Biochemist: The target is a DUF4431 domain-containing protein from Betaproteobacteria.

Target sequence: MGIRIRVLSMSLASLFYLSANATNCLKYEPDVVALTGLLHRATFPGKPNFESVASGDEPETGFYLTLKQRICTQQDSGPDRQGHDSVNEVQLVLTPDQYDSLRPQIGKQVALRGQLFSSFTGHHHTDVLLRVTQ

Starting nanobody, numbered sequentially along the chain: QVQLQESGGGLVQAGGSLRLSCAASGYTSSIYLTGWYRQAPGKEREFVAAINIDGRTWYADSVKGRFTISRDNAKNTVYLQMNSLKPEDTAVYYCAAVTRSGYRFEYWGQGTQVTVSS

Computed backbone of the complex, before any changes:
Amino acid sequence: MGIRIRVLSMSLASLFYLSANATNCLKYEPDVVALTGLLHRATFPGKPNFESVASGDEPETGFYLTLKQRICTQQDSGPDRQGHDSVNEVQLVLTPDQYDSLRPQIGKQVALRGQLFSSFTGHHHTDVLLRVTQ
Amino acid sequence: QVQLQESGGGLVQAGGSLRLSCAASGYTSSIYLTGWYRQAPGKEREFVAAINIDGRTWYADSVKGRFTISRDNAKNTVYLQMNSLKPEDTAVYYCAAVTRSGYRFEYWGQGTQVTVSS
């Protein structure tokens, strides 16, 4: 009786369900999120101008996560809470102990938990950053 | 290091205006972003407005169109012009700054009281 409708409805519901979930973007701190992706190093221009290492700015090397699945973030008030529709990479904010623990994992897929904030200074080299808690 | 001092708070009737000042001293060339936060009794501190060294501004939705943030680089001072004040704007207003090396606001003033009477 409803078998023919079930198959078609399941396909449409799956697509609709995915679209509905895409509109529920991740919240910024204090919410804790889990992100999965490729852990790698990257270097960007640092102080004093955050423009060019070749022109004399200090290089800033840190750890970054290239996300397995793109995320979006909810707009909130403040320079560190600006919404972003499609994020594929996050700069990691780490303690020295966290750097040591993660260094052997460079080049591997990892799952990290932490709190999000959006870029608002020259030190922030991705639109969204993850302050790692574990 | 950087020190911040707020001034310009006071008592005003609803619909009135005030201008807050945040004077910075010390190593002020390191400041990248200056902002205003406020805290009403029994509430958490909330973002109001911010301005960076490039002149880009941010405002909380509750103050857009009523409040204007500006900077006078010669005086190392950031201003918050507050117009069309409402009783819900009553709070202690804090100036805060982040340096070029900072990841969060790390310097805070002592606060100035703004009271809006109906």

Structural biologist: Every structure and outcome here is a computer prediction, not a measurement.

Biochemist: What does p.Trp58Arg/p.Ser101Gln do to the binder?

Structural biologist: Predicted affinity decreases sharply. In the parent, CDR2's Trp58 rests on the target's Gly78 and Pro79, while the backbone of CDR3's Ser101 hydrogen-bonds to target His123. The variant has no reliable placement. Losing an aromatic face against proline may hurt, but the substitutions can't be separated.

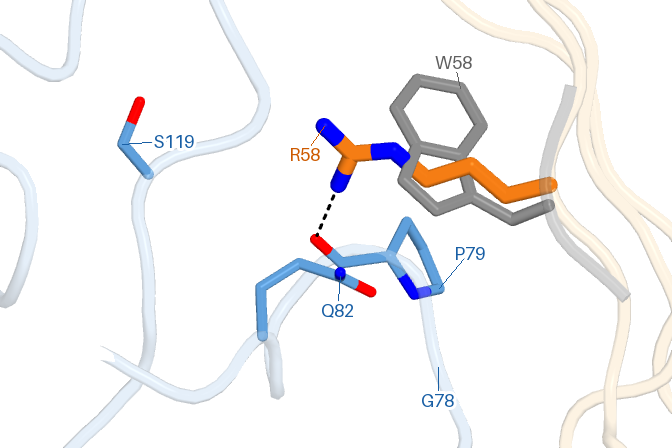
p.Trp58Arg near target Gly78, Pro79 and Gln82, with the old side chain gray, the new one orange and target residues blue. The close-ups each come from a single predicted structure, whose polar contacts are dashed; the text counts only contacts that most of the models share.

Biochemist: And p.Ala50Ile/p.Tyr103Val, in CDR2 and CDR3?

Structural biologist: The modelled interaction gets much weaker. Ala50 only grazes target Pro79, and Tyr103 lies against target His123 and His124. The variant's position is uncertain, so crowding at 50 and lost contact at 103 are both just possibilities.

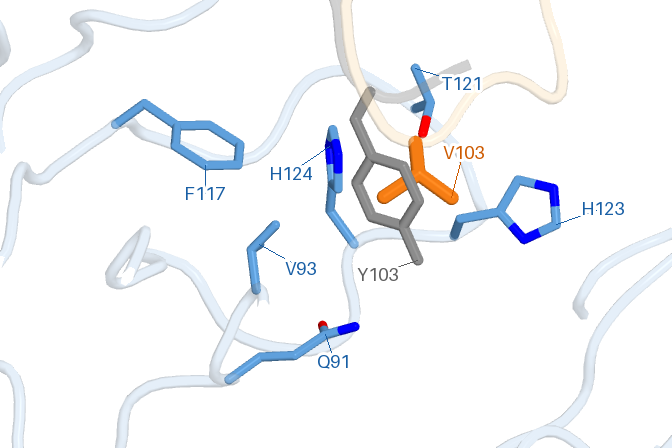
p.Tyr103Val with target Val93, Phe117, His123 and His124.

Biochemist: What about p.Ser101Glu alone?

Structural biologist: Predicted affinity is essentially unchanged. The backbone bond to target His123 gives way to packing against target Lys47, perhaps an even trade. We keep the parent.

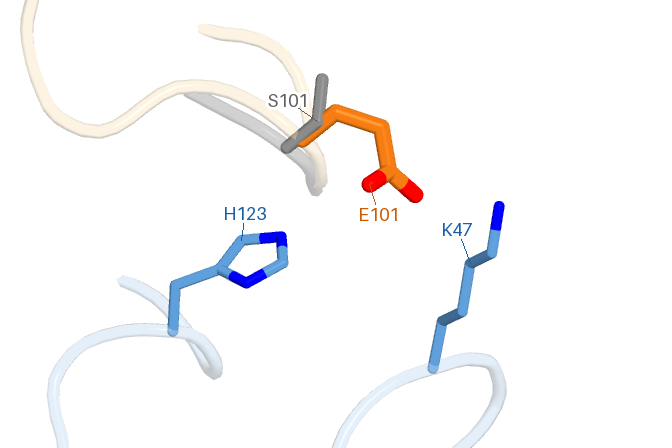
p.Ser101Glu with target Lys47 and His123.

Biochemist: Next door, p.Gly102His?

Structural biologist: That weakens the modelled interaction. Gly102 just brushes the target's Thr121, His123 and His124, and the histidine variant finds no dependable pose. A bulky ring may not suit this part of CDR3.

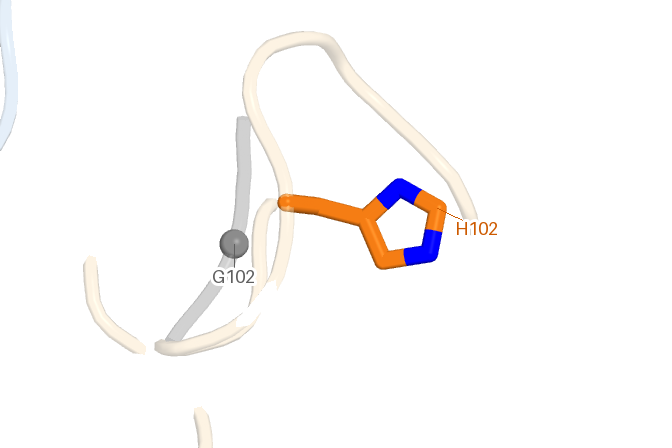
p.Gly102His, with no target residue close enough to draw.

Biochemist: How does p.Ser101Arg fare?

Structural biologist: Predicted affinity decreases. The backbone bond to target His123 survives, but the arginine sits near the target's positive Lys47, and binder Arg104 loses its salt bridge to target Glu29. Charge repulsion would explain why glutamate is tolerated and arginine is not.

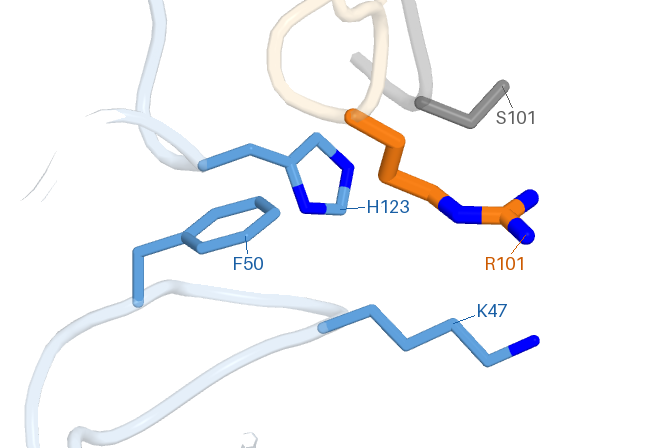
p.Ser101Arg with target Lys47, Phe50 and His123.

Biochemist: And p.Val98Leu, earlier in CDR3?

Structural biologist: The modelled interaction gets weaker. Val98 nestles against target Phe120, whereas the leucine variant can't be placed with confidence. Both side chains are hydrophobic, so size or branching probably matters.

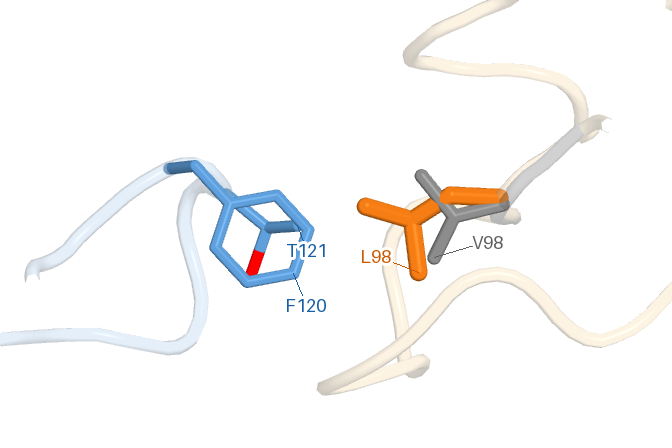
p.Val98Leu laid onto the parent's pose, with target Phe120 and Thr121.

Biochemist: In CDR1, what comes of p.Leu33Gly?

Structural biologist: A decrease in predicted affinity. Leu33 touches both Pro79 and Phe120 of the target. Glycine offers no side chain to cover them, which may be why no convincing complex emerges.

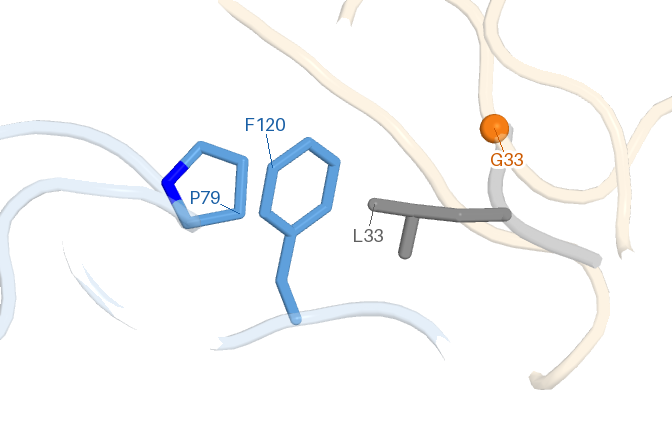
p.Leu33Gly with target Pro79 and Phe120.

Biochemist: What happens with p.Tyr103Gly/p.Arg104Gly?

Structural biologist: The modelled interaction weakens. Tyr103's packing on the target histidines goes, as do Arg104's salt bridge to target Glu29 and its contact with target Arg131. Gly103 gains a backbone bond to Arg131, and Gly104 only skims the surface. Removing the like charge near Arg131 apparently doesn't repay those losses.

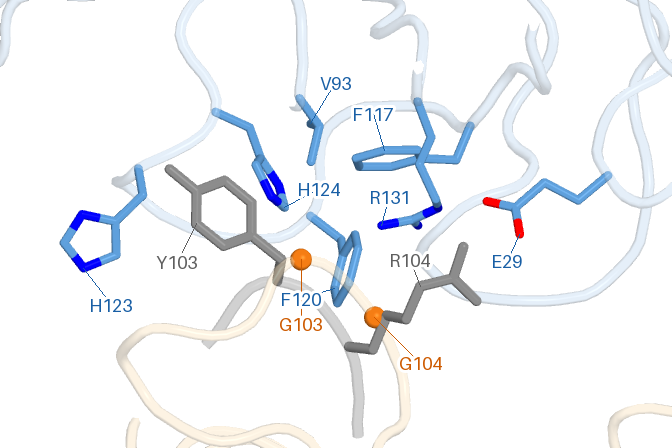
p.Tyr103Gly/p.Arg104Gly with target Glu29, His123, His124 and Arg131.

Biochemist: And p.Phe105Pro?

Structural biologist: Predicted affinity drops, and the pose becomes uncertain. Phe105 has no consistent target contact in the parent, so contacts don't explain this. Proline might distort CDR3.

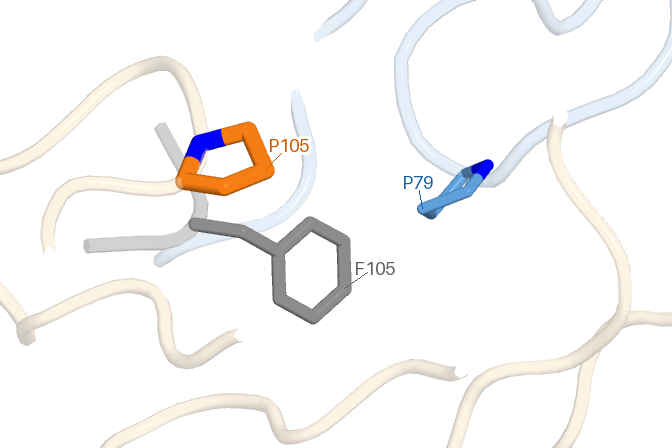
p.Phe105Pro with target Pro79.

Biochemist: How about p.Tyr32His/p.Tyr103Ser?

Structural biologist: The modelled interaction stays about level, and the parent stands. CDR1's Tyr32 leans on target Thr121, which His32 scarcely reaches. Ser103 leaves the histidines, hydrogen-bonds to target Glu29 and Arg131, and touches target Phe117. The binder shifts, bringing its Asn52 and Trp58 onto target Phe120. Gains and losses seem to cancel.

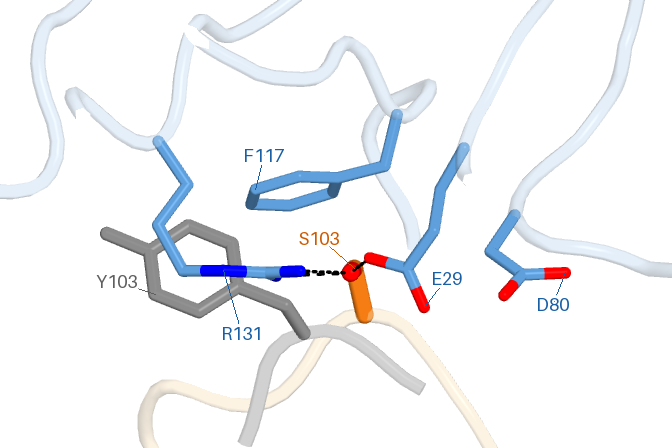
p.Tyr103Ser, with the parent laid onto the new pose, near target Glu29, Phe117 and Arg131.

Biochemist: What does p.Trp58Tyr do?

Structural biologist: It decreases predicted affinity. Trp58's packing on target Gly78 and Pro79 gives way to an unresolved pose. Since tyrosine is aromatic too, tryptophan's broader ring may be what counts.

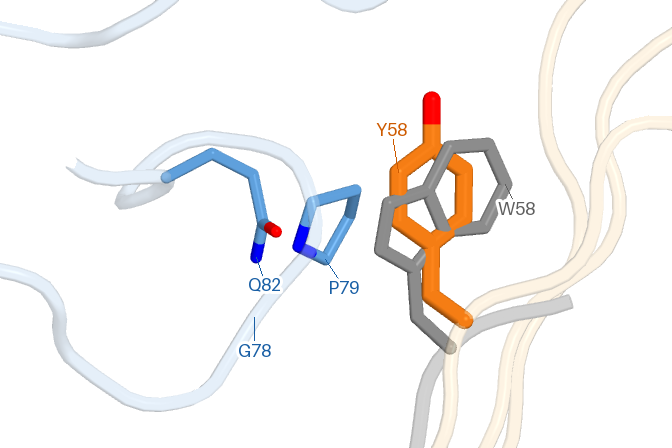
p.Trp58Tyr with target Gly78, Pro79 and Gln82.

Biochemist: And p.Gly102Asp?

Structural biologist: Predicted affinity increases, making this the new parent. Where glycine made only glancing contacts, Asp102 bonds through its backbone to target Arg131. The binder shifts: Asn52 hydrogen-bonds to the backbone of target Phe120, Trp58 packs against that residue, and Tyr103 leaves target His123 and meets Phe117. The benefit may come from this repositioning more than from the acidic group itself.

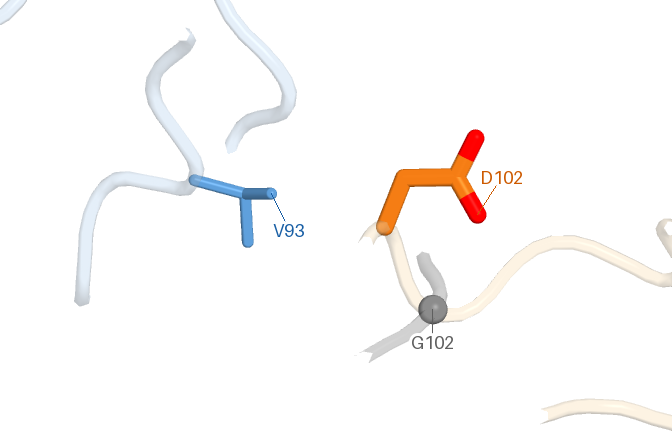
p.Gly102Asp, with the parent laid onto the new pose, near target Val93.

Biochemist: On that parent, p.Leu33Met/p.Tyr103Asp?

Structural biologist: The modelled interaction gets stronger, and both substitutions carry forward. Met33 covers target Pro79 and Phe120, as leucine did. Tyr103 lay against target Val93, Phe117, Phe120 and His124. Asp103 keeps the Val93 contact and a backbone bond to target Arg131, and now hydrogen-bonds to His124.

The pose moves again. Binder Val98 and Arg100 engage target Thr121, and Arg100 reaches target Phe50, while the recent contacts of Asn52, Trp58 and Asp102 disappear. A small polar residue at 103 may let CDR3 settle against the target's histidine-bearing loop, but neither substitution can take sole credit.

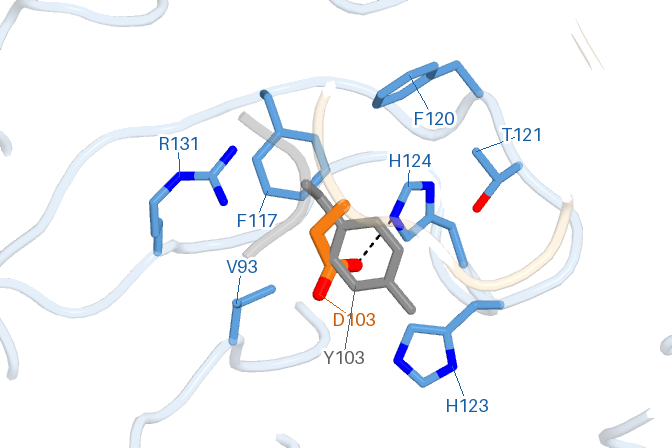
p.Tyr103Asp with target Val93, Phe117, Phe120, His124 and Arg131.

Biochemist: What about p.Tyr59Gln in CDR2?

Structural biologist: There is no appreciable change in predicted affinity. Neither residue makes lasting contact with the target, and the parent keeps its tyrosine.

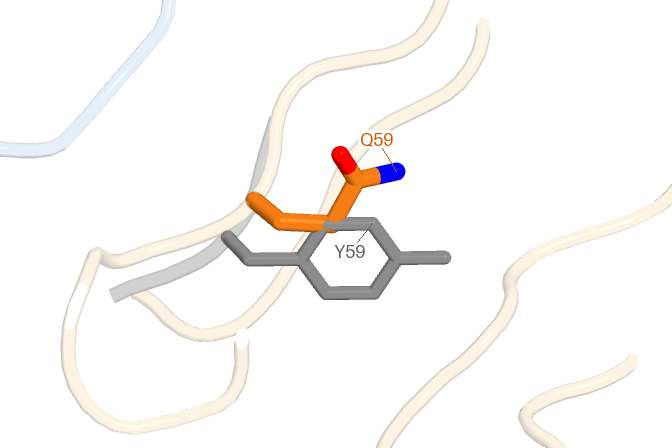
p.Tyr59Gln, with no target residue close enough to draw.

Biochemist: And p.Arg100Thr/p.Phe105Leu?

Structural biologist: The modelled interaction becomes far weaker, with no trustworthy pose. In the parent, Arg100 lies on target Phe50 and its backbone bonds to target Thr121, Gly122 and His123, while Phe105 now meets target Phe120. Shortening either side chain could cost packing, and I can't say which matters more.

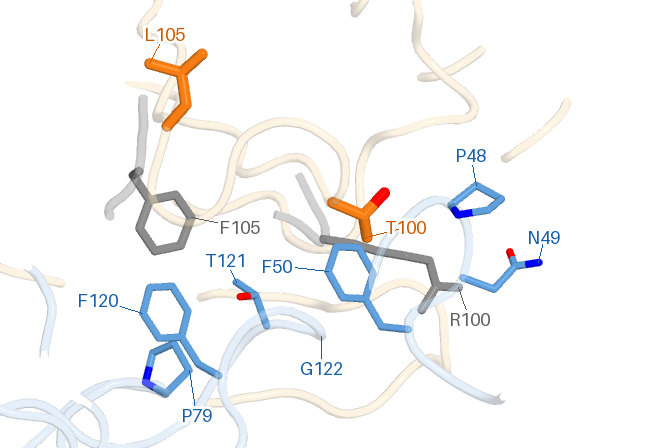
p.Arg100Thr/p.Phe105Leu laid onto the parent's pose, with target Phe50, Pro79, Phe120 and Thr121.

Biochemist: What does p.Asp102Gly give?

Structural biologist: An increase in predicted affinity, so glycine is restored. Both residues make backbone bonds to target Thr121 and His124, so contacts don't explain the gain. Aspartate helped in the earlier setting, but glycine's flexibility may suit the repositioned loop, or it may relieve repulsion with binder Asp103.

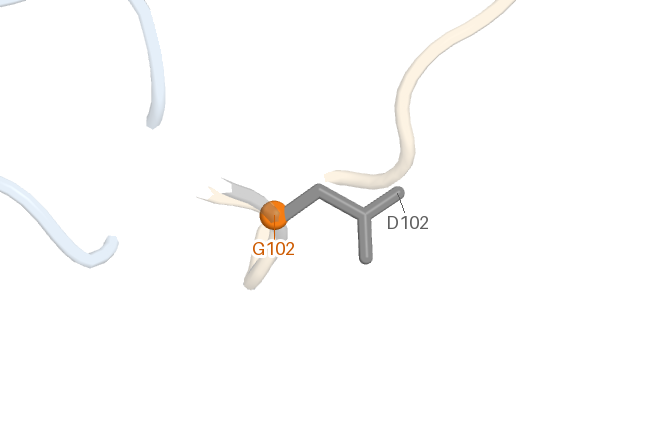
p.Asp102Gly, with no target residue close enough to draw.

Biochemist: Which design comes out best overall?

Structural biologist: This one, which differs from the start only by p.Leu33Met/p.Tyr103Asp. Its predicted affinity is much higher, and its interface is modelled with confidence.

Final sequence: QVQLQESGGGLVQAGGSLRLSCAASGYTSSIYMTGWYRQAPGKEREFVAAINIDGRTWYADSVKGRFTISRDNAKNTVYLQMNSLKPEDTAVYYCAAVTRSGDRFEYWGQGTQVTVSS

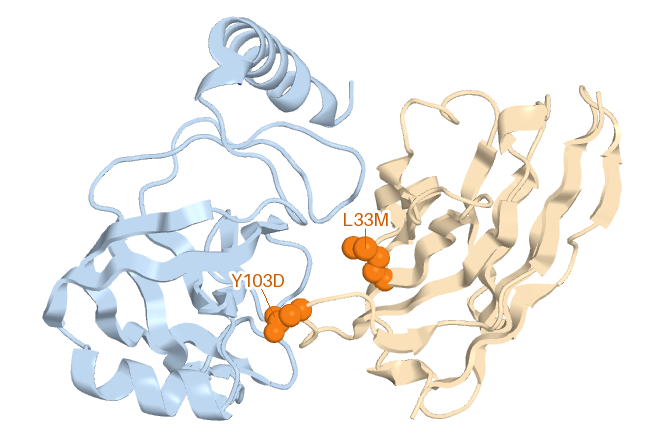
The whole final complex, with the target pale blue, the binder pale orange and side chains differing from the start as orange spheres.

Biochemist: So what does this target want from a binder?

Structural biologist: The predictions favor hydrophobic cover for the target's Pro79 and Phe120. Binder Met33 and Phe105 touch both, Val98 meets Phe120, and Ala50, Trp58 and framework Phe47 gather around Pro79. Binder Tyr32 adds an aromatic contact with target Thr121.

They also favor a CDR3 whose backbone hydrogen-bonds along target Thr121 to His124, through Arg100 and a flexible Gly102. Arg100's long side chain lies on target Asn49 and Phe50, and a small polar Asp103 bonds to target His124 and Arg131.

In the binder, they argue against positive charge at 101, histidine at 102, proline at 105, glycine at 33 or at both 103 and 104, and even conservative swaps of Trp58 or Val98. Those preferences come from the starting pose, and position 102 shows that a preference can reverse once the surroundings change.